# A nanobody against an Entotheonella MerR-type protein

The binder covered a surface where a partly acidic loop near the target's N-terminus met aromatic and aliphatic side chains from nearby helices. The target was an HTH merR-type domain-containing protein from Entotheonella, and the binder was a 112-residue nanobody.

Target sequence: MLSDDHPSFTISTIASILDIHPQTLRLYERRGFVTPARSKGNNRMYSWRDVQTIRLIVYLTRERGVNLAGVELILGTQRKIDALQHDIERLRQRIIEYAQRTVAVPQATRAVAKIGARALVKVQAPSP

Starting nanobody: EVQLVESGGGLVQAGGSLRLSCVASGISIRNLALAWYRQPPGNERDWVATIWKGVPSYADSVKGRFTVSRDNAKNTLYLQMNSLEPEDTATYYCWDYNNRIWGQGTLVTVSS

In silico complex, binder last:
Amino acid sequence: MLSDDHPSFTISTIASILDIHPQTLRLYERRGFVTPARSKGNNRMYSWRDVQTIRLIVYLTRERGVNLAGVELILGTQRKIDALQHDIERLRQRIIEYAQRTVAVPQATRAVAKIGARALVKVQAPSP
Amino acid sequence: EVQLVESGGGLVQAGGSLRLSCVASGISIRNLALAWYRQPPGNERDWVATIWKGVPSYADSVKGRFTVSRDNAKNTLYLQMNSLEPEDTATYYCWDYNNRIWGQGTLVTVSS
């Protein structure tokens, strides 16, 4: 679904709900932390993904005392992790599609798909 | 299982009004970020309005004509559409950002 990336929140909505001055949101844009779209009326519009990024920045600065240089580093690292996870999922899907096209290995297809899905779940939620 | 079901669509003449409803089941809509989207015939799905913690946002094309609201007691999201134009013809969907769930849609046709 593309809705998490669709611009659907105004700057005034975000400023009000997250208790952030609009000038601070403009600062985040200038620093490259978020890249809001522009509406036809040239108003900044944020996606749900942008909202989640802004919430993280607010948490890091207000709750953990991280300065903006630290925020930049954390966000940059998170973007690299997201990109790698996206690449892994894309490759997993290609492996599944390839295995489904080869009639001769239906057992291998199930094993590969199962390992990929279960490995991701086990890494994210390991037993104590 | 969480479901969103839209209703209230239909045929209306330009300048008319409709109120769309989106009833949620399996989850409370209190505190959710909810939106209306629309898909005109042969086009991509476009954002219409969002309501989050009681604060609405609107696309430029509908501002002043449409009002998004919710009734927590009825677990229902509404879209009041006034001064309808033929360009408002679309299938209207509700969207739950938190649970990432679409409704099935309700068709609105605005004739000249």

Nothing here was measured, and every structure and outcome is a computed prediction. Numbering runs sequentially along each chain and follows no antibody scheme. Residues belong to the binder unless marked as the target's.

In the starting design, which was the first lead, W52 of CDR2 lay against target F9, I17, W48 and V51. CDR3 and several framework aromatics met the target's N-terminal loop.

## CDR2 beside target T13 and I17

Where V55H+S57P was made in CDR2, predicted affinity fell. V55 had rested on target T13 and I17, whereas the histidine only grazed T13. Proline, which has no hydroxyl, exchanged the serine's hydrogen bond to target T13 for packing against target T10. T50 and D60 also lost bonds to the target backbone.

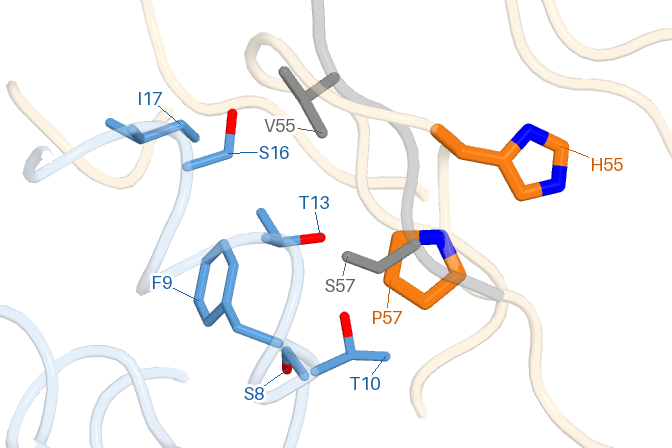
V55H+S57P near target T10, T13 and I17, with old side chains in gray, new ones in orange and target residues in blue. Throughout, dashed lines are the polar contacts of just the one model drawn; the text counts only contacts that most of the models share.

Variant V55H had higher predicted affinity than the starting design and became the current lead. Here histidine kept valine's contacts with target T13 and I17 and hydrogen-bonded to target S16, while S57 switched its bond from target T13 to the backbone of target S8. The larger, polar ring may have suited this helical surface better. The comparison also traced the previous loss to adding proline.

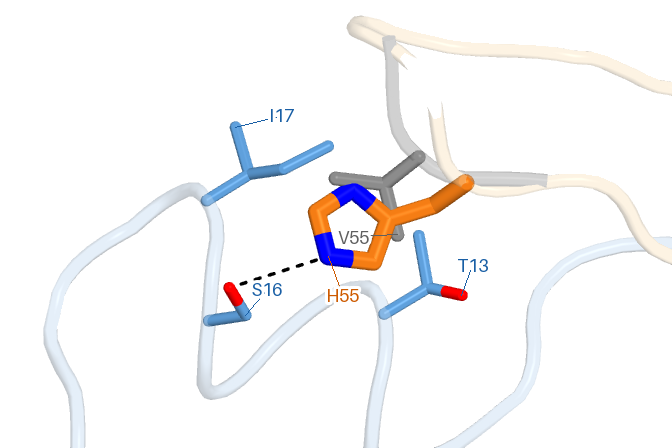
V55H beside target T13, S16 and I17.

For S57T, the computed verdict was neutral. Threonine retained a hydroxyl and the bond to the backbone of target S8, and added packing there. H55 lost its bond to target S16 with no net cost, suggesting that this bond was not essential. Serine was kept.

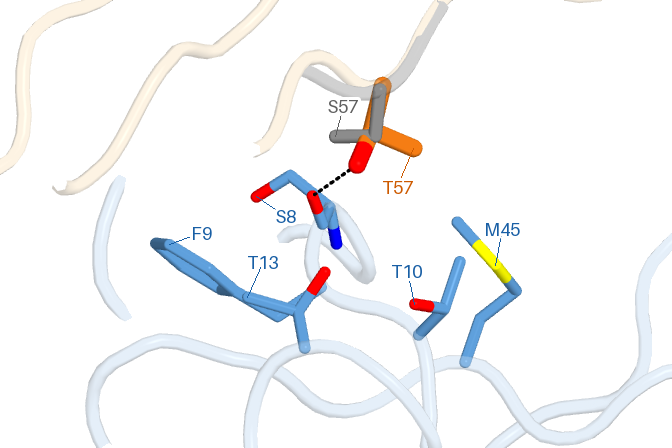
S57T with target S8, T10 and T13.

## Around target S8, F9 and W48

The Y97A+N98Q changes in CDR3 enhanced predicted affinity, and both joined V55H in the current lead. Alanine stayed against target F9 but gave up tyrosine's hydrogen bond to target S8 and its contacts with target W48. Glutamine lay on that tryptophan, as asparagine had. Elsewhere, Y37 and T50 gained bonds to the backbone of target P7 and S8, respectively, while H55 and S57 lost their hydrogen bonds. Removing the bulky ring may have let the target loop settle differently, but neither change was tested alone.

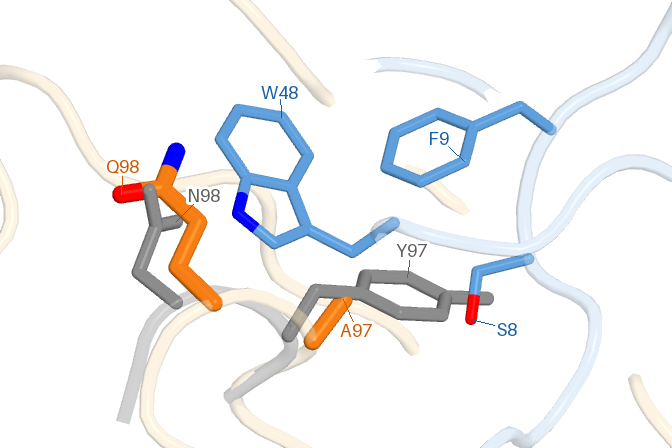
Y97A+N98Q near target S8, F9 and W48, with the old binder laid onto the new pose.

Relative to the current lead, A33F made the nanobody a far poorer predicted binder. This CDR1 alanine had touched target F9. Phenylalanine reached target W48 as well, but the binder shifted, Y37 lost its backbone bond and W47 left target T10 and M45. The ring probably needed more room than the site offered.

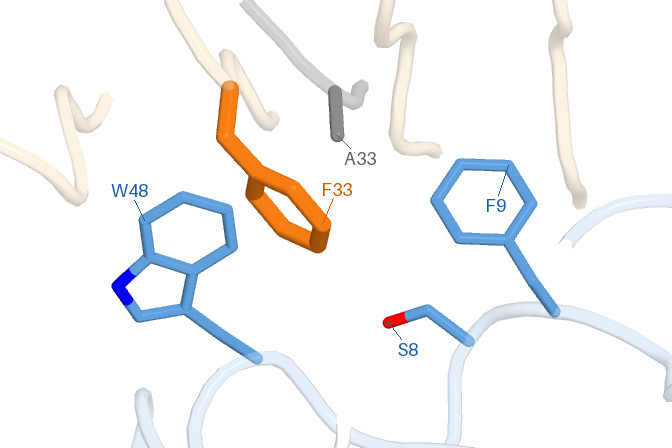
A33F beside target S8, F9 and W48.

The binder with K53R+W95P was expected to bind far less avidly than the current lead. K53 in CDR2 had leaned on target I17, while W95 in CDR3 had covered target H6 and hydrogen-bonded to target S8. The variant could not be placed reliably, so its contacts were unknown. Replacing an indole with backbone-constraining proline seemed the harsher change, although the pair was never separated.

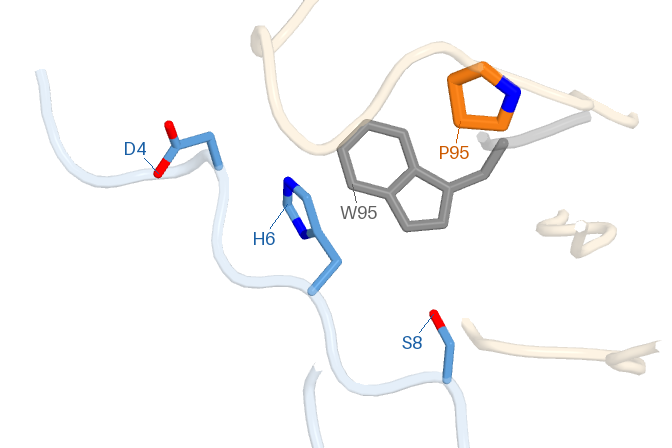
W95P near target D4, H6 and S8, with the variant laid onto the earlier design's pose.

Where T50F was made in CDR2, modelled affinity dropped sharply. Threonine had fitted against target S8 and F9 and bonded to the backbone of the former. Phenylalanine kept the packing and reached target W48, but the bond disappeared, the binder moved and A33 left target F9. As at position 33, added bulk appeared to disturb a close fit.

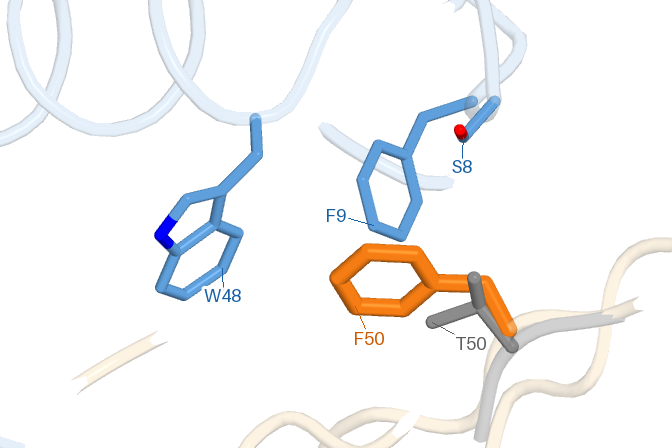
T50F near target S8, F9 and W48, with the old binder laid onto the new pose.

## CDR3 beside target D4 and W48

Variant W95L+R100Y had much lower predicted affinity than the current lead. Leucine, smaller than tryptophan and unable to donate a side-chain hydrogen bond, scarcely reached target H6 and S8. Tyrosine stayed against target D4 and bonded to its backbone, but removed the positive charge beside that acid. A97 also lost target F9. Either change could have been responsible.

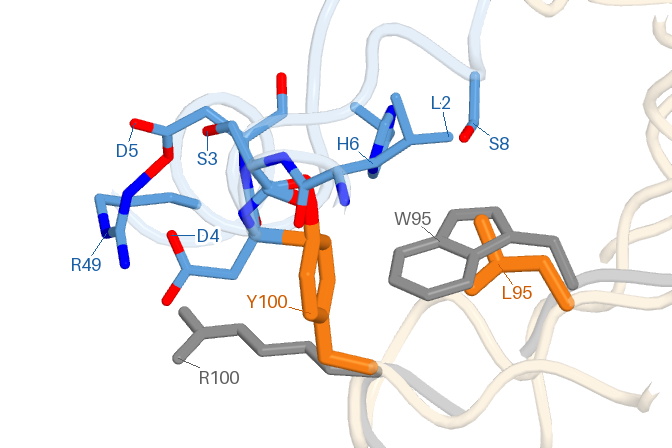
W95L+R100Y with target D4, H6 and S8.

The computed verdict on Q98M was neutral, and glutamine stayed. Methionine lay against target W48 just as glutamine had, with no other contacts altered. This suggested that the contact did not depend on an amide.

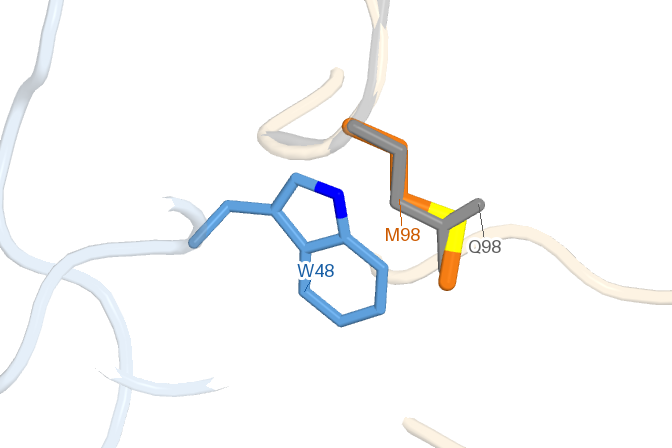
Q98M beside target W48.

The R100D change greatly reduced predicted affinity. Arginine had offered a positive charge next to target D4, and aspartate put a negative one close to it instead. Repulsion between the carboxylates was the likeliest explanation. Contacts also went missing elsewhere, including the bond from D60 to target N43.

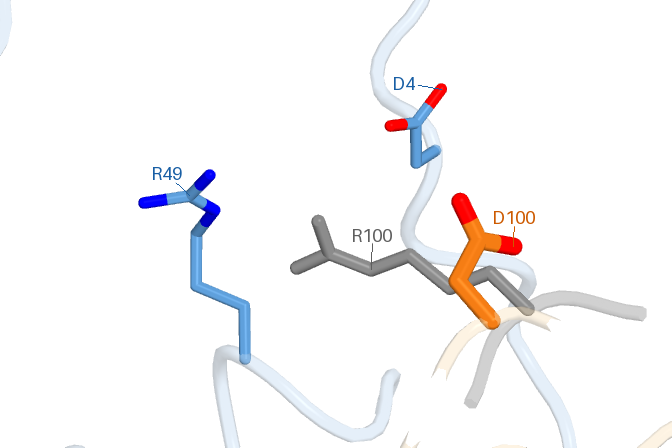
R100D with target D4 and R49.

Relative to the current lead, S57P+R100K gave a poorer predicted binder. S57 had only brushed target T10 and T13, and proline settled against T10. Lysine kept the positive charge but moved from target D4 to target D5. Meanwhile W47 lost target S8, H55 lost target I17 and D60 lost target N43. Given its earlier cost, proline was the likelier cause, perhaps through constraining CDR2.

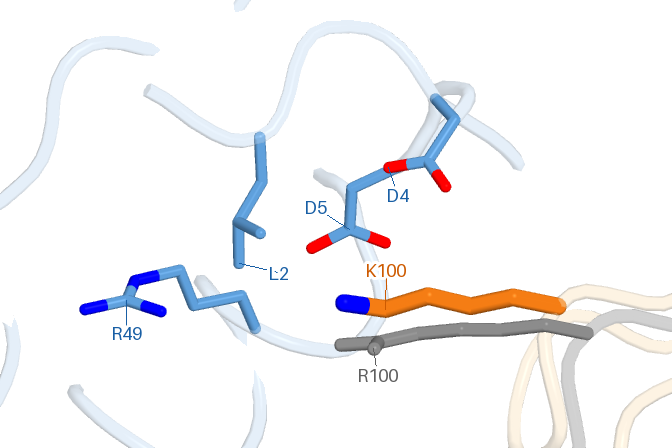
R100K with target L2, D4, D5 and R49.

The binder with N31F+R100K was expected to bind about as avidly as the current lead, and was not carried forward. Position 31 in CDR1 made no lasting target contact as either residue. Lysine lay against both target D4 and D5, apparently an adequate substitute for arginine. That added weight to the case against proline in the preceding variant.

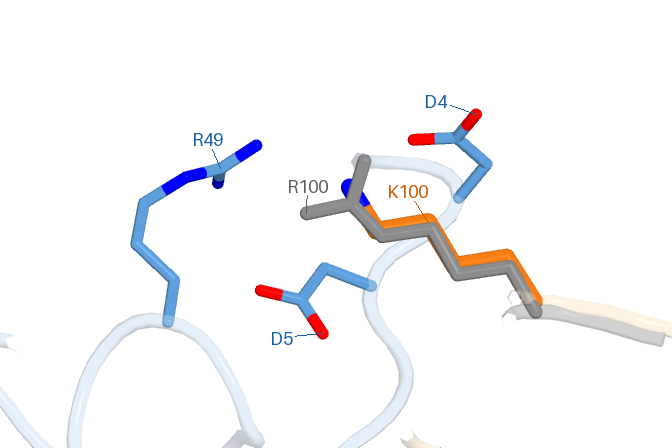
R100K beside target D4, D5 and R49.

Where Q98K was made, predicted affinity was preserved, and the current lead stood. Lysine maintained the contact with target W48, plausibly through the hydrocarbon part of its side chain. Its positive charge brought no evident benefit or penalty.

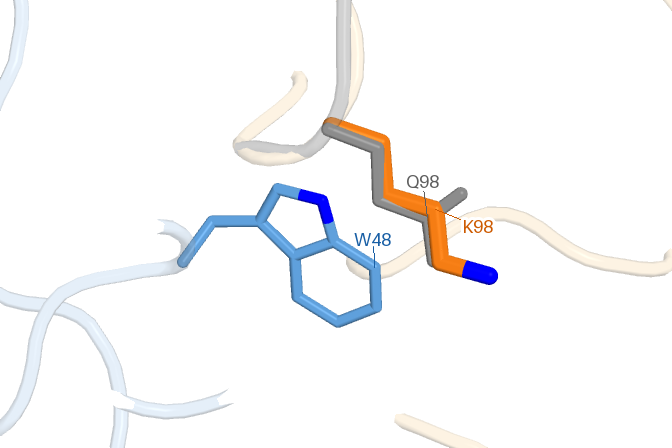
Q98K beside target W48.

## The hydrophobic patch and its rim

Variant W52F+Q98L had far lower predicted affinity than the current lead. W52 had spanned target F9, I17, W48 and V51, with Q98 also on target W48, but no dependable arrangement emerged for the variant. Because position 98 had accepted methionine and lysine, suspicion fell on W52F, whose smaller ring might have underfilled the patch. Neither change was isolated, however.

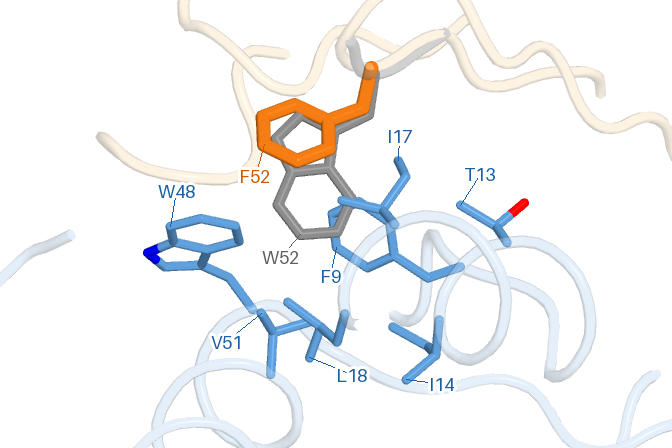
W52F among target F9, I17, W48 and V51, with the variant laid onto the earlier design's pose.

For T50L+R100H, the computed verdict was a large loss. Leucine still touched target F9 but lacked threonine's packing and hydrogen bond at target S8, and W95 lost its bond to that serine too. Histidine, shorter than arginine and mostly uncharged, made only glancing contact with target D4 and W48. The missing hydroxyl and the missing charge could both have contributed.

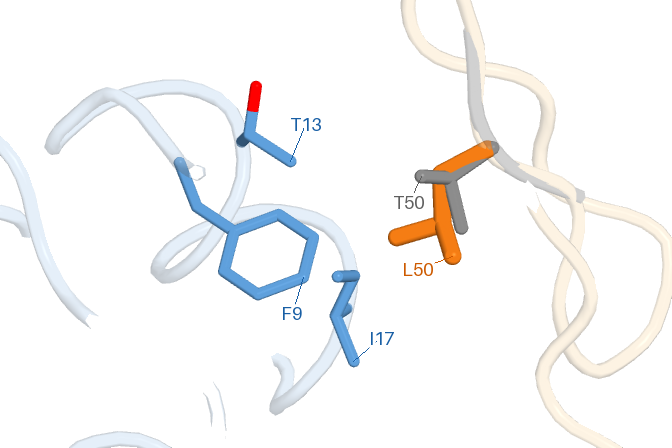
T50L near target F9, T13 and I17, with the old binder laid onto the new pose.

The L32N+H55A changes reduced predicted affinity. H55 had rested on target I17, whereas the short alanine held no consistent contact, which could explain the loss. Position 32 in CDR1 had no steady partner on the target before or after, although a polar replacement for leucine might have unsettled that loop.

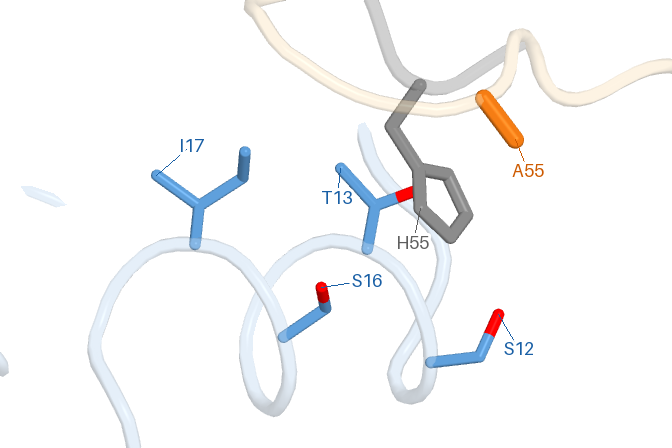
H55A with target T13, S16 and I17.

Relative to the current lead, Q98D made the nanobody a much poorer predicted binder. Aspartate still touched target W48, so that contact did not explain the result. Hydrogen bonds rearranged elsewhere: W95 lost target S8 and D60 lost target N43, while Y37 and W47 gained bonds to target S8. Since glutamine, methionine and lysine had performed alike, the negative charge or the shorter side chain was probably at fault.

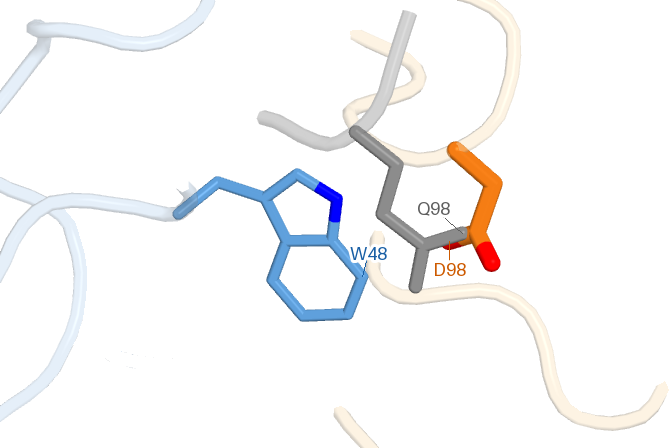
Q98D beside target W48.

## The whole interface

The best design overall carried V55H+Y97A+N98Q and was predicted to bind far better than the starting nanobody.

Final sequence: EVQLVESGGGLVQAGGSLRLSCVASGISIRNLALAWYRQPPGNERDWVATIWKGHPSYADSVKGRFTVSRDNAKNTLYLQMNSLEPEDTATYYCWDAQNRIWGQGTLVTVSS

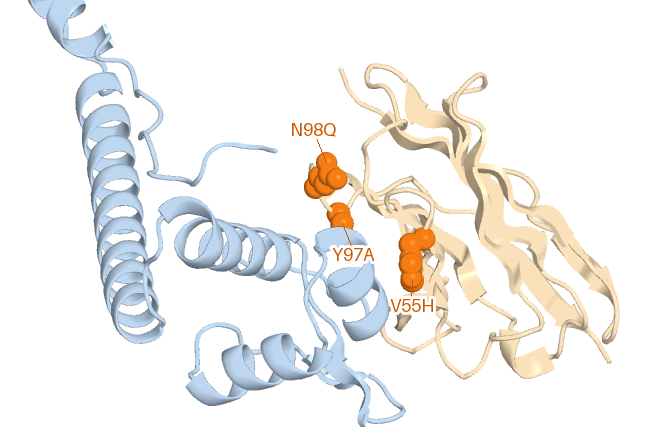
The final complex, with the target in pale blue, the binder in pale orange and the side chains of V55H+Y97A+N98Q as orange spheres.

The predictions favored an interface built on large aromatics, with W52 on the patch of target F9, I17, W48 and V51, and W95 against target H6 and S8. Every variant replacing either tryptophan fared much worse, though each carried a second change. Framework Y37, W47, D60 and W102 supplied further contacts and were never varied.

Around target F9, the predictions favored small side chains: alanine at 33, a hydrogen-bonding threonine at 50, and alanine at 97 in combination with glutamine at 98. Toward the edges they favored histidine at 55, serine or threonine at 57, a long neutral or positive side chain at 98, and a positive charge at 100 facing target D4. The changes to avoid were bulky residues at 33 or 50, proline at 57 and aspartate at 98 or 100.